Researcher: The target is Armadillo repeat-containing protein 5 from Neognathae.

Target sequence: MAEPLSWCVEALRSGAEPGLGRALRALRSLHTRNEAGAVRFRARGGLGPLLELLRDPQTQAQAQEGSGGRGRSLGLALSVLGNLCTEPGCRRQARSLGGVPRLVALLRGPGPESVRNRAARALANLALEPEGARDVLQEGECGPKTALNIGKRPQNVAGGGEDGTKWY

Starting minibinder: MSKIEEFFSELEEDAIPVFVSGAKGYTKEDAEDIIDYLEFILKSPDIPPDYKEVIKVQIRKLRRRFNLKRDD

A model of the two together, with the target as the first chain:
């Protein structure tokens, strides 16, 4: 039997409901609430599948349909990523997997305010390191000018507690 | 220690920091999500009885802390 965190990572790889929604909620609320949890999630290879969910049009379509009130997978995935990006190894891996361009696209995209806010939080946490800050600035300068100001200390809160309740 | 033993050890000690860290801001929604997850794990086959009791204790603590209705 797979232990609970590994089960969550496999649910991310599958992408199928109802397991996906349950796994994302468990990751957000329990498994990624501290640095040790972020390290264990990364060690199990969870960042790859998580970032693939951010790119998957089916995940975005399901979230926009509102299918199952508990299944806001895109927003949940962004909240989990924001939690992970308080940990340096997760930041580096998320960057190497192309997280910054995708997060900027979500921030500038037509999605709900909750999706844009969560993308902004993840980007702010990524900007805690110089390479992340440069990547964020470079992407912000090349796109439309409606992007939020990112990287300021008062808005780079580690952990997901304050914003977690507003993003489903 | 096996990964499943690690999960349950962590669950007993620090996995639910709501009891020790008001600064991290666990919400009622967080508690509800954790309870749903723990109840799902209880229904999984082959959970040793000792671990079932750990889960049940944590669910009761969360419900009491957040004034949540019982599911069963």
């Amino acid at each position: 039997m797979a232990e609970p965190l590994s089960w969550c990572v496999e649910a991310l790889r599958s992408g199928a409901e109802p397991g996906l929604g349950r796994a994302l909620r468990a990751l957000r609320s329990l498994h990624t609430r501290n640095e040790a949890g972020a390290v264990r999630f990364r060690a199990r290879g969870g960042l790859g599948p998580l970032l693939e969910l951010l790119r998957d049009p089916q995940t975005q379509a399901q979230a926009q349909e509102g299918s199952g009130g508990r299944g806001r997978s895109l927003g949940l995935a962004l909240s989990v990523l924001g939690n992970l990006c308080t940990e340096p190894g997760c930041r580096r891996q998320a960057r190497s997997l192309g997280g910054v361009p995708r997060l900027v696209a979500l921030l500038r995209g037509p999605g709900p305010e909750s999706v844009r806010n969560r993308a902004a939080r993840a980007l702010a946490n990524l900007a805690l390191e110089p390479e992340g800050a440069r990547d964020v600035l470079q992407e912000g300068e090349c796109g439309p000018k409606t992007a939020l100001n990112i990287g300021k200390r008062p808005q780079n809160v580690a952990g997901g507690g304050e914003d977690g309740t507003k993003w489903y | 220690m096996s990964k499943i033993e690690e999960f349950f050890s962590e669950l007993e000690e620090d996995a639910i920091p709501v009891f020790v860290s008001g600064a991290k801001g666990y919400t009622k929604e967080d508690a509800e999500d954790i309870i749903d997850y723990l109840e799902f794990i209880l229904k999984s086959p082959d959970i040793p009885p000792d671990y079932k009791e750990v889960i049940k204790v944590q669910i009761r603590k969360l419900r009491r802390r957040f004034n949540l209705k019982r599911d069963d």

Modeller: All structures and binding outcomes here are computed, not measured.

Researcher: Is the F7→Y/E29→K variant a weaker or stronger partner for the target than the starting binder?

Modeller: Far weaker, the prediction says, so the start remains the incumbent, our best design so far. Binder F7 rests against target P4 and H31, and E29, in helix 2, forms a salt bridge with target R28. The variant has no reliable placement. Lysine may repel that arginine, though the added hydroxyl could also contribute.

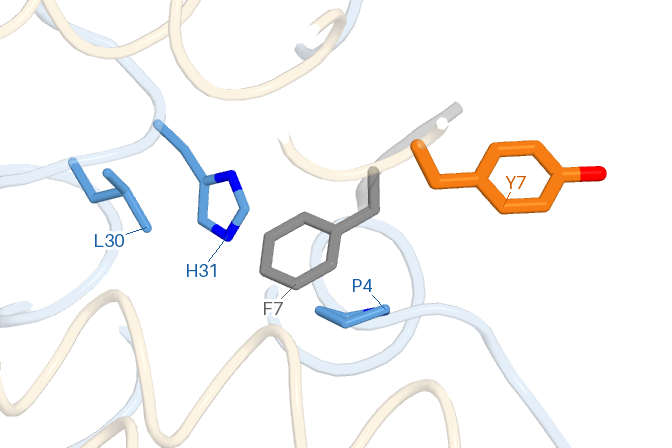
F7→Y overlaid on the earlier pose, with the old side chain gray, the new one orange, and target P4, L30 and H31 blue. Here and below, any dashes link polar atoms that lie close in one sampled model; the description keeps to bonds found in a majority of the models.

Researcher: Is I16→V/Y37→S worth pursuing for binding?

Modeller: No, it is predicted to bind worse. Binder Y37 nestles among target W7, C8, A26, L30 and H31, hydrogen-bonding to H31 and the P4 backbone. Serine probably cannot fill that space, and the binder sits differently, with S37 against target A133, V136 and L137. V16 also loses isoleucine's contact with target L30.

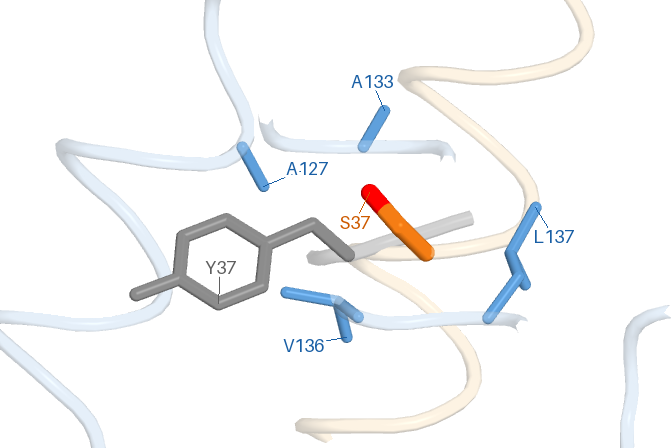
Y37→S near target A133, V136 and L137, with the old binder overlaid on the new pose.

Researcher: Weaker or stronger: the binder with F7→Y/D36→L?

Modeller: Much weaker in the model, with no dependable pose. Leucine cannot replace binder D36's salt bridges to target R22 and R25. Tyrosine again replaces the phenylalanine beside target P4 and H31, but neither trial isolates its effect.

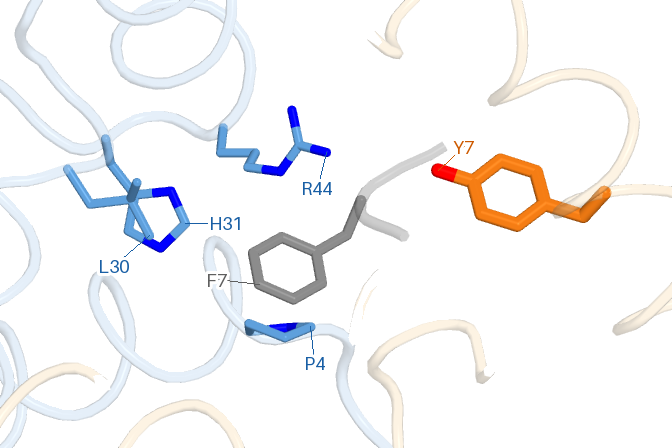
F7→Y overlaid on the earlier pose, near target P4, L30, H31 and R44.

Researcher: Is it true, as my colleague thinks, that K24→Y/I41→E binds more poorly than the incumbent?

Modeller: Yes, far more poorly by prediction, and its placement is uncertain. Binder loop residue K24 only grazes target G161, whereas I41 lies against target P4. A charge beside that nonpolar ring is the likelier cost.

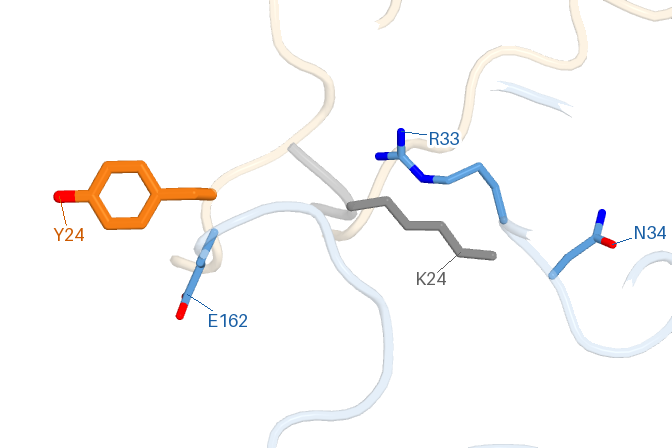
K24→Y overlaid on the earlier pose, near target R33, N34 and E162.

Researcher: Is the K3→A/D14→A variant a weaker or stronger partner?

Modeller: Stronger, it appears from the model, and it becomes the incumbent. Both substitutions lie in helix 1. A3 keeps the contact with target E3 while removing a positive charge near target R44, plausibly easing repulsion. A14 brushes target L30, where aspartate has no lasting contact. Binder E10 also gains contacts with target L30 and H31, including a hydrogen bond to the histidine. Either substitution could be responsible.

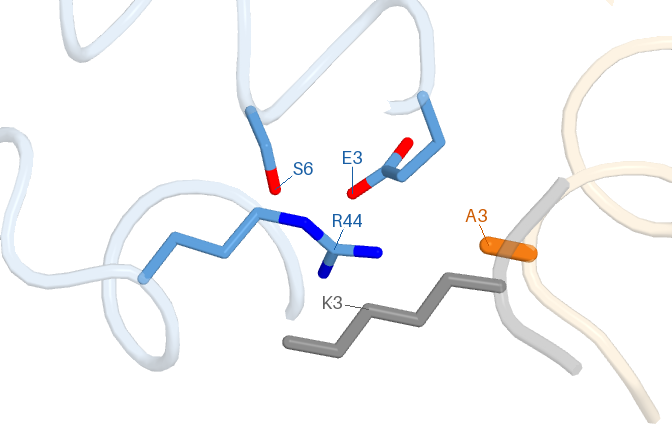
K3→A beside target E3, S6 and R44.

Researcher: On that background, is D33→E/F40→V worth pursuing?

Modeller: No, predicted binding is far worse, with no trustworthy pose. In helix 2, D33 pairs with target R25 and R28, and F40 leans on target W7 and R22. Glutamate keeps the charge but may overreach, while valine gives up a broad aromatic surface.

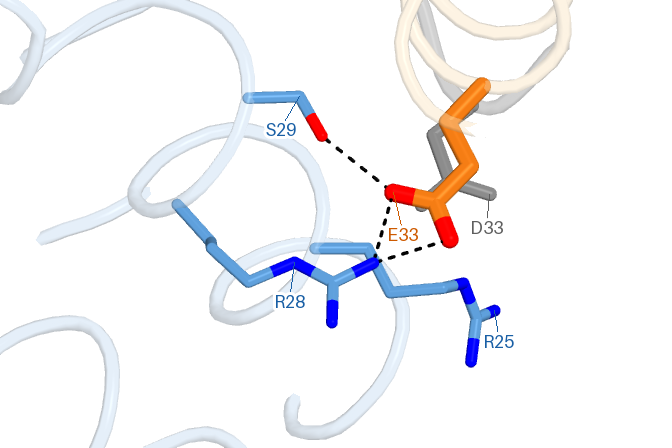
D33→E beside target R25, R28 and S29.

Researcher: Weaker or stronger: the binder with F7→I/Y26→L?

Modeller: Far weaker, as computed. Binder F7 touches target P4, L30 and H31, but isoleucine finds no stable partner. In the loop, L26 keeps tyrosine's contact with target R33. The binder shifts, and its E6 loses a salt bridge to target R40. New contacts with target L5, S29 and L30 apparently do not compensate.

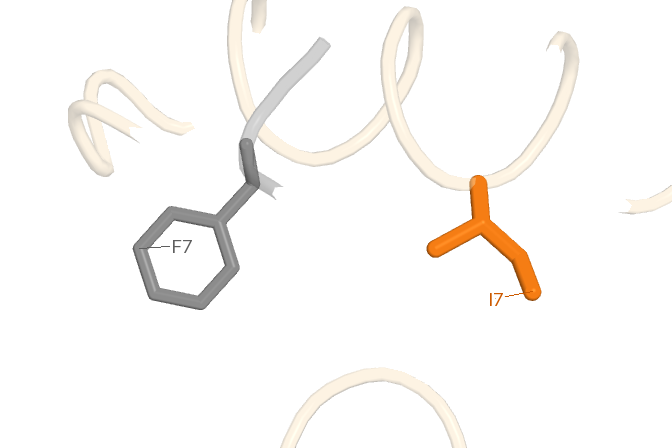
F7→I with the old binder overlaid on the new pose and no target residue close enough to draw.

Researcher: My colleague thinks D33→Y/F40→W binds more poorly than the incumbent. Is that so?

Modeller: Yes, it is predicted to be much poorer and cannot be placed reliably. Tyrosine removes the charge facing target R25 and R28, and tryptophan may crowd target W7 and R22. These binder positions again change together, so their effects are inseparable.

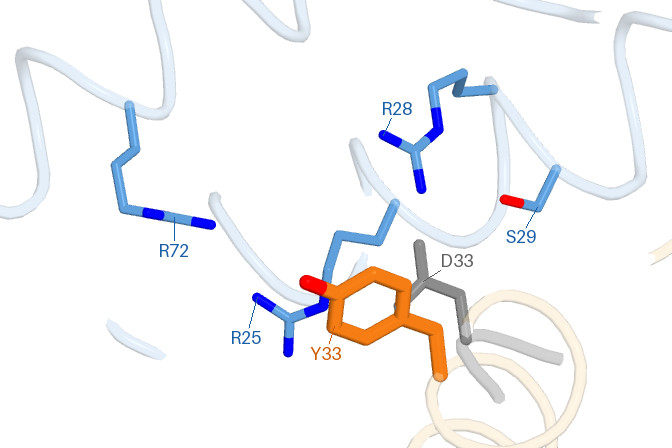
D33→Y beside target R25, R28, S29 and R72.

Researcher: Is the F7→G/S44→F variant a weaker or stronger partner?

Modeller: Stronger, by prediction, making it the new incumbent. Binder loop position 44 trades serine's contact with target M1 for a ring against target A2 and W7. G7 only skims target E3, P4 and R44. The pose shifts, bringing binder I4 onto target A2, F8 onto target P4 and E10 against target R40, while binder A3 and E6 lose their contacts. Removing one ring may let helix 1 resettle as the other adds nonpolar contact, but neither effect is isolated.

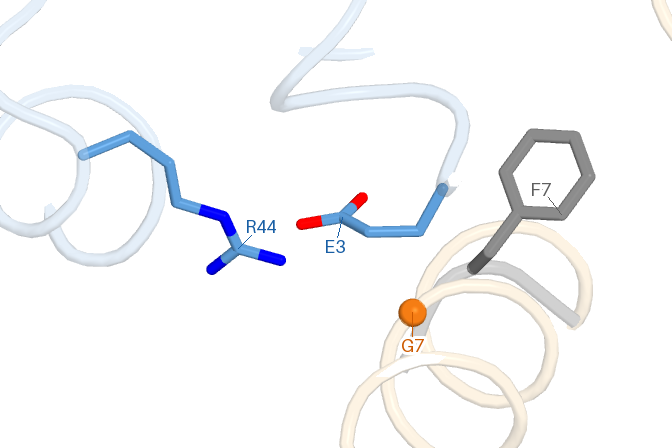
F7→G near target E3 and R44, with the old binder overlaid on the new pose.

Researcher: Is adding I41→L/R60→A worth pursuing?

Modeller: No, modelled binding is worse. Leucine touches target P4 just as isoleucine does, and position 60, in helix 3, has no persistent target contact either way. Binder E10 comes near target E3, a possible repulsion, but the contacts offer no clear explanation.

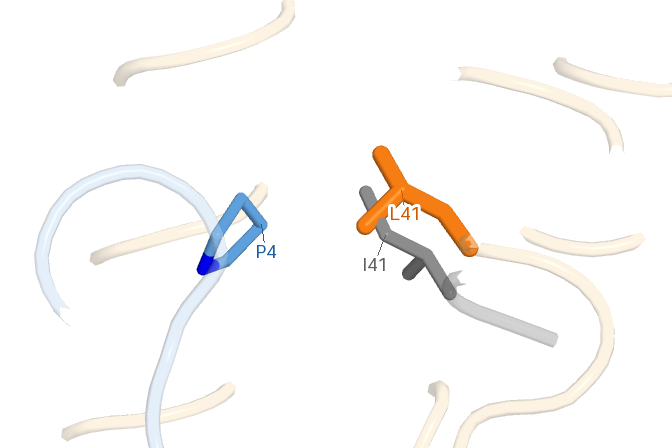
I41→L beside target P4.

Researcher: Weaker or stronger: the binder with A15→N/G25→A?

Modeller: Much weaker in the prediction. Binder position 15 still grazes target L30, and the backbone at 25 still hydrogen-bonds to target R33. Binder I4 loses target A2, which hardly explains so large a drop. The loop may need a backbone shape that favors glycine.

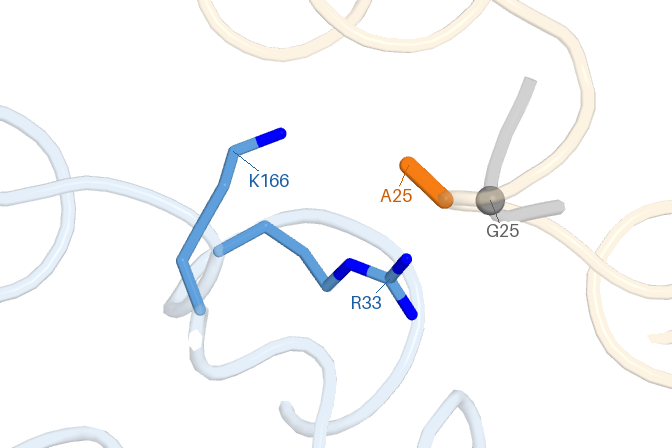
G25→A near target R33 and K166.

Researcher: Is my colleague right that I4→L/D46→E binds more poorly than the incumbent?

Modeller: No, predicted binding is comparable, and the incumbent stays. Binder position 4 moves from target A2 to E3, and loop position 46 loses a faint touch on target A2. Both substitutions preserve side-chain character, which may explain the tolerance.

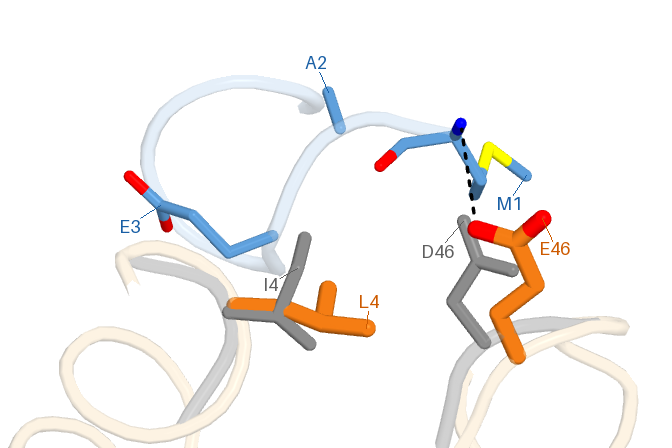
I4→L/D46→E near target M1, A2 and E3.

Researcher: Is the Y37→M/F44→W variant a weaker or stronger partner?

Modeller: Far weaker, the model suggests, with no convincing pose. Methionine lacks the ring and hydroxyl that suit the site between target P4 and H31. Tryptophan may also fit less well than phenylalanine against target A2 and W7.

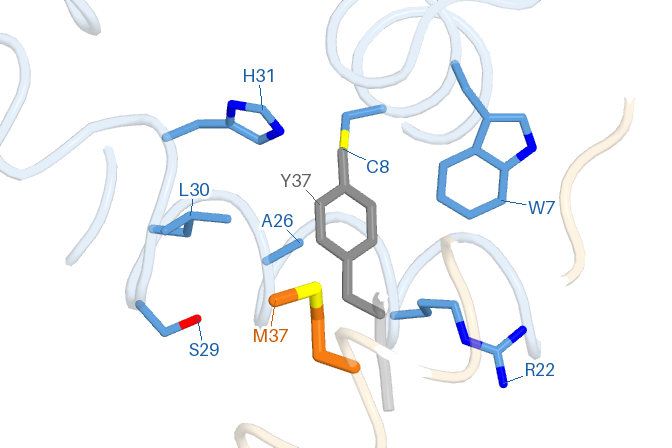
Y37→M overlaid on the earlier pose, among target W7, C8, A26, L30 and H31.

Researcher: Is I4→W/F44→I worth pursuing for binding?

Modeller: No, it is expected to bind far worse. I44 gives up target A2 and W7 and merely brushes target M1. W4 moves from target A2 onto P4, which binder F8 and L11 no longer touch, suggesting that the large ring displaces useful packing.

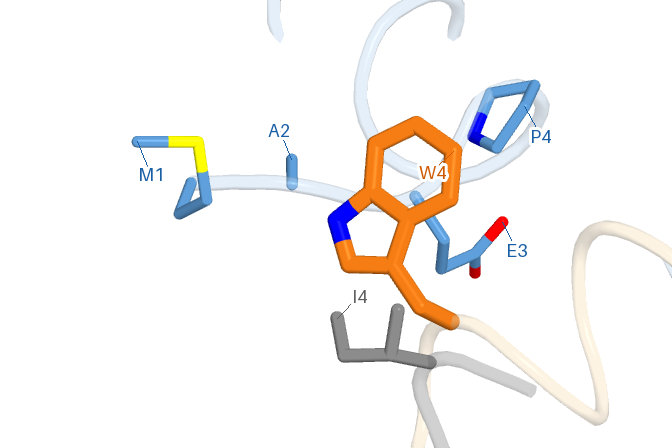
I4→W beside target M1, A2, E3 and P4.

Researcher: Weaker or stronger: the binder with D36→E/I41→Y?

Modeller: Much weaker, as modelled. E36 retains the salt bridges to target R22 and R25. Y41 keeps target P4 and adds target M1, W7 and a hydrogen bond to the A2 backbone. Binder E10 nears the like charge of target E3, but the loss is largely unexplained: extra contacts need not mean a better fit.

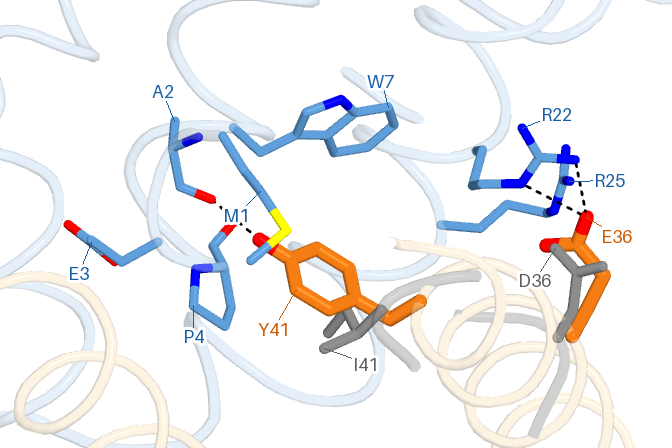
D36→E/I41→Y near target M1, A2, P4, W7, R22 and R25.

Researcher: Does E10→L/G25→Y bind more poorly than the incumbent, as my colleague thinks?

Modeller: Yes, far more poorly in the prediction. L10 still touches target R40 but loses glutamate's salt bridges to target R40 and R44. Y25 keeps the backbone hydrogen bond to target R33, while binder I4 leaves target A2. Losing either the charge or the glycine could matter.

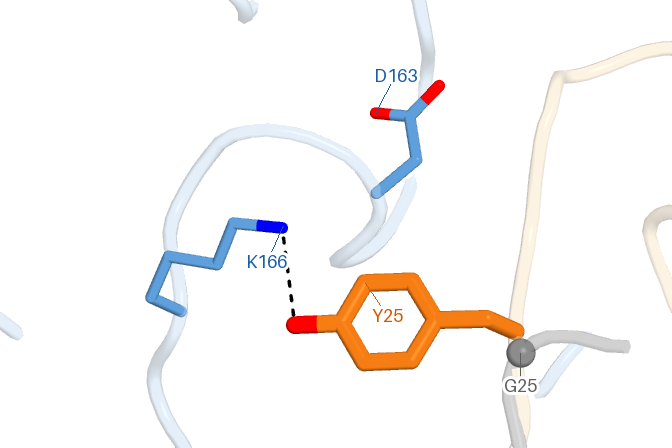
G25→Y near target D163 and K166.

Researcher: Is the A15→F/F44→V variant a weaker or stronger partner?

Modeller: Weaker, according to the model. F15 makes fuller contact with target L30 than alanine does, but V44 no longer reaches target A2 and W7. The lost aromatic packing plausibly outweighs the gain.

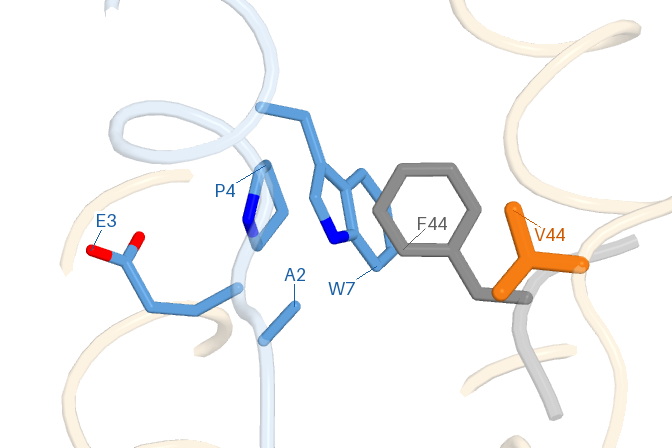
F44→V near target A2, E3, P4 and W7.

Researcher: Is E10→K/E13→S worth pursuing?

Modeller: No, computed binding is far worse. Binder E10 pairs with target R40 and R44, and E13 with target R40. Neither replacement holds a contact, and the binder shifts, losing some packing on target A2, P4 and L30. These acids probably anchor helix 1 to a positive patch that would repel lysine.

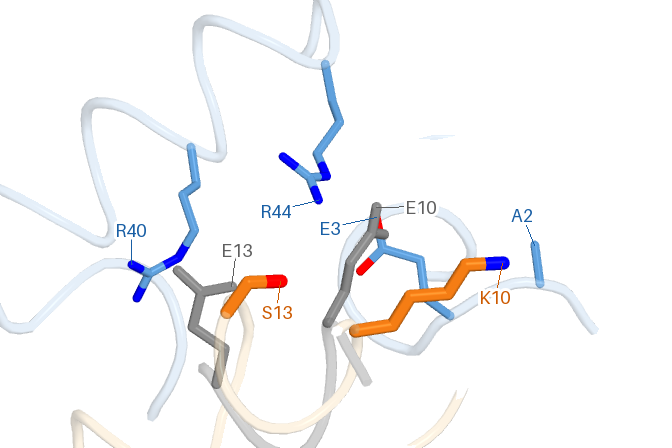
E10→K/E13→S near target A2, E3, R40 and R44, with the old binder overlaid on the new pose.

Researcher: Which design is best overall?

Modeller: The one carrying K3→A/F7→G/D14→A/S44→F. It is predicted to bind far better than the start, with a confidently modelled interface.

Its sequence: MSAIEEGFSELEEAAIPVFVSGAKGYTKEDAEDIIDYLEFILKFPDIPPDYKEVIKVQIRKLRRRFNLKRDD

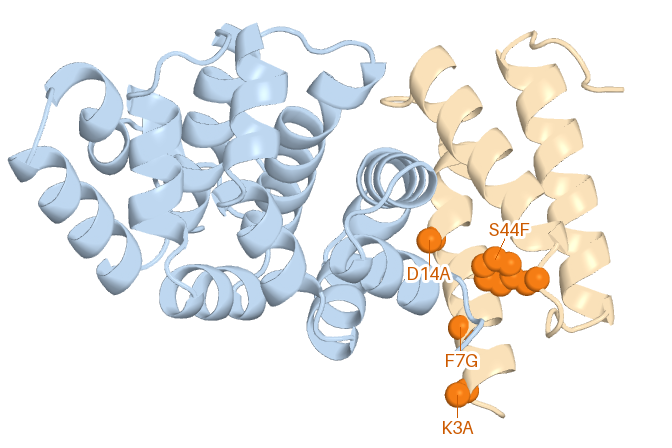
The final complex, with the target pale blue, the binder pale orange and side chains that differ from the start as orange spheres.

Researcher: What does this target want from a binder?

Modeller: The predictions favor acids facing its arginines: binder E10 and E13 at the target's R40/R44 patch, and binder E29, D30, D33 and D36 along target R22, R25, R28, R33 and R72. They also favor fitted aromatics, with binder Y37 hydrogen-bonded between target P4 and H31, and binder F40 and F44 against target W7. Nonpolar binder F8, L11 and I41 cover target P4. Small residues suit binder positions 3, 7 and 14, and glycine seems best kept at 25.

Because the substitutions come in pairs, each preference is an inference. The predictions argue against removing or reversing those negative charges, replacing those aromatics, putting charge or extra bulk at binder position 41, or placing a large ring at position 4, where leucine appears tolerated.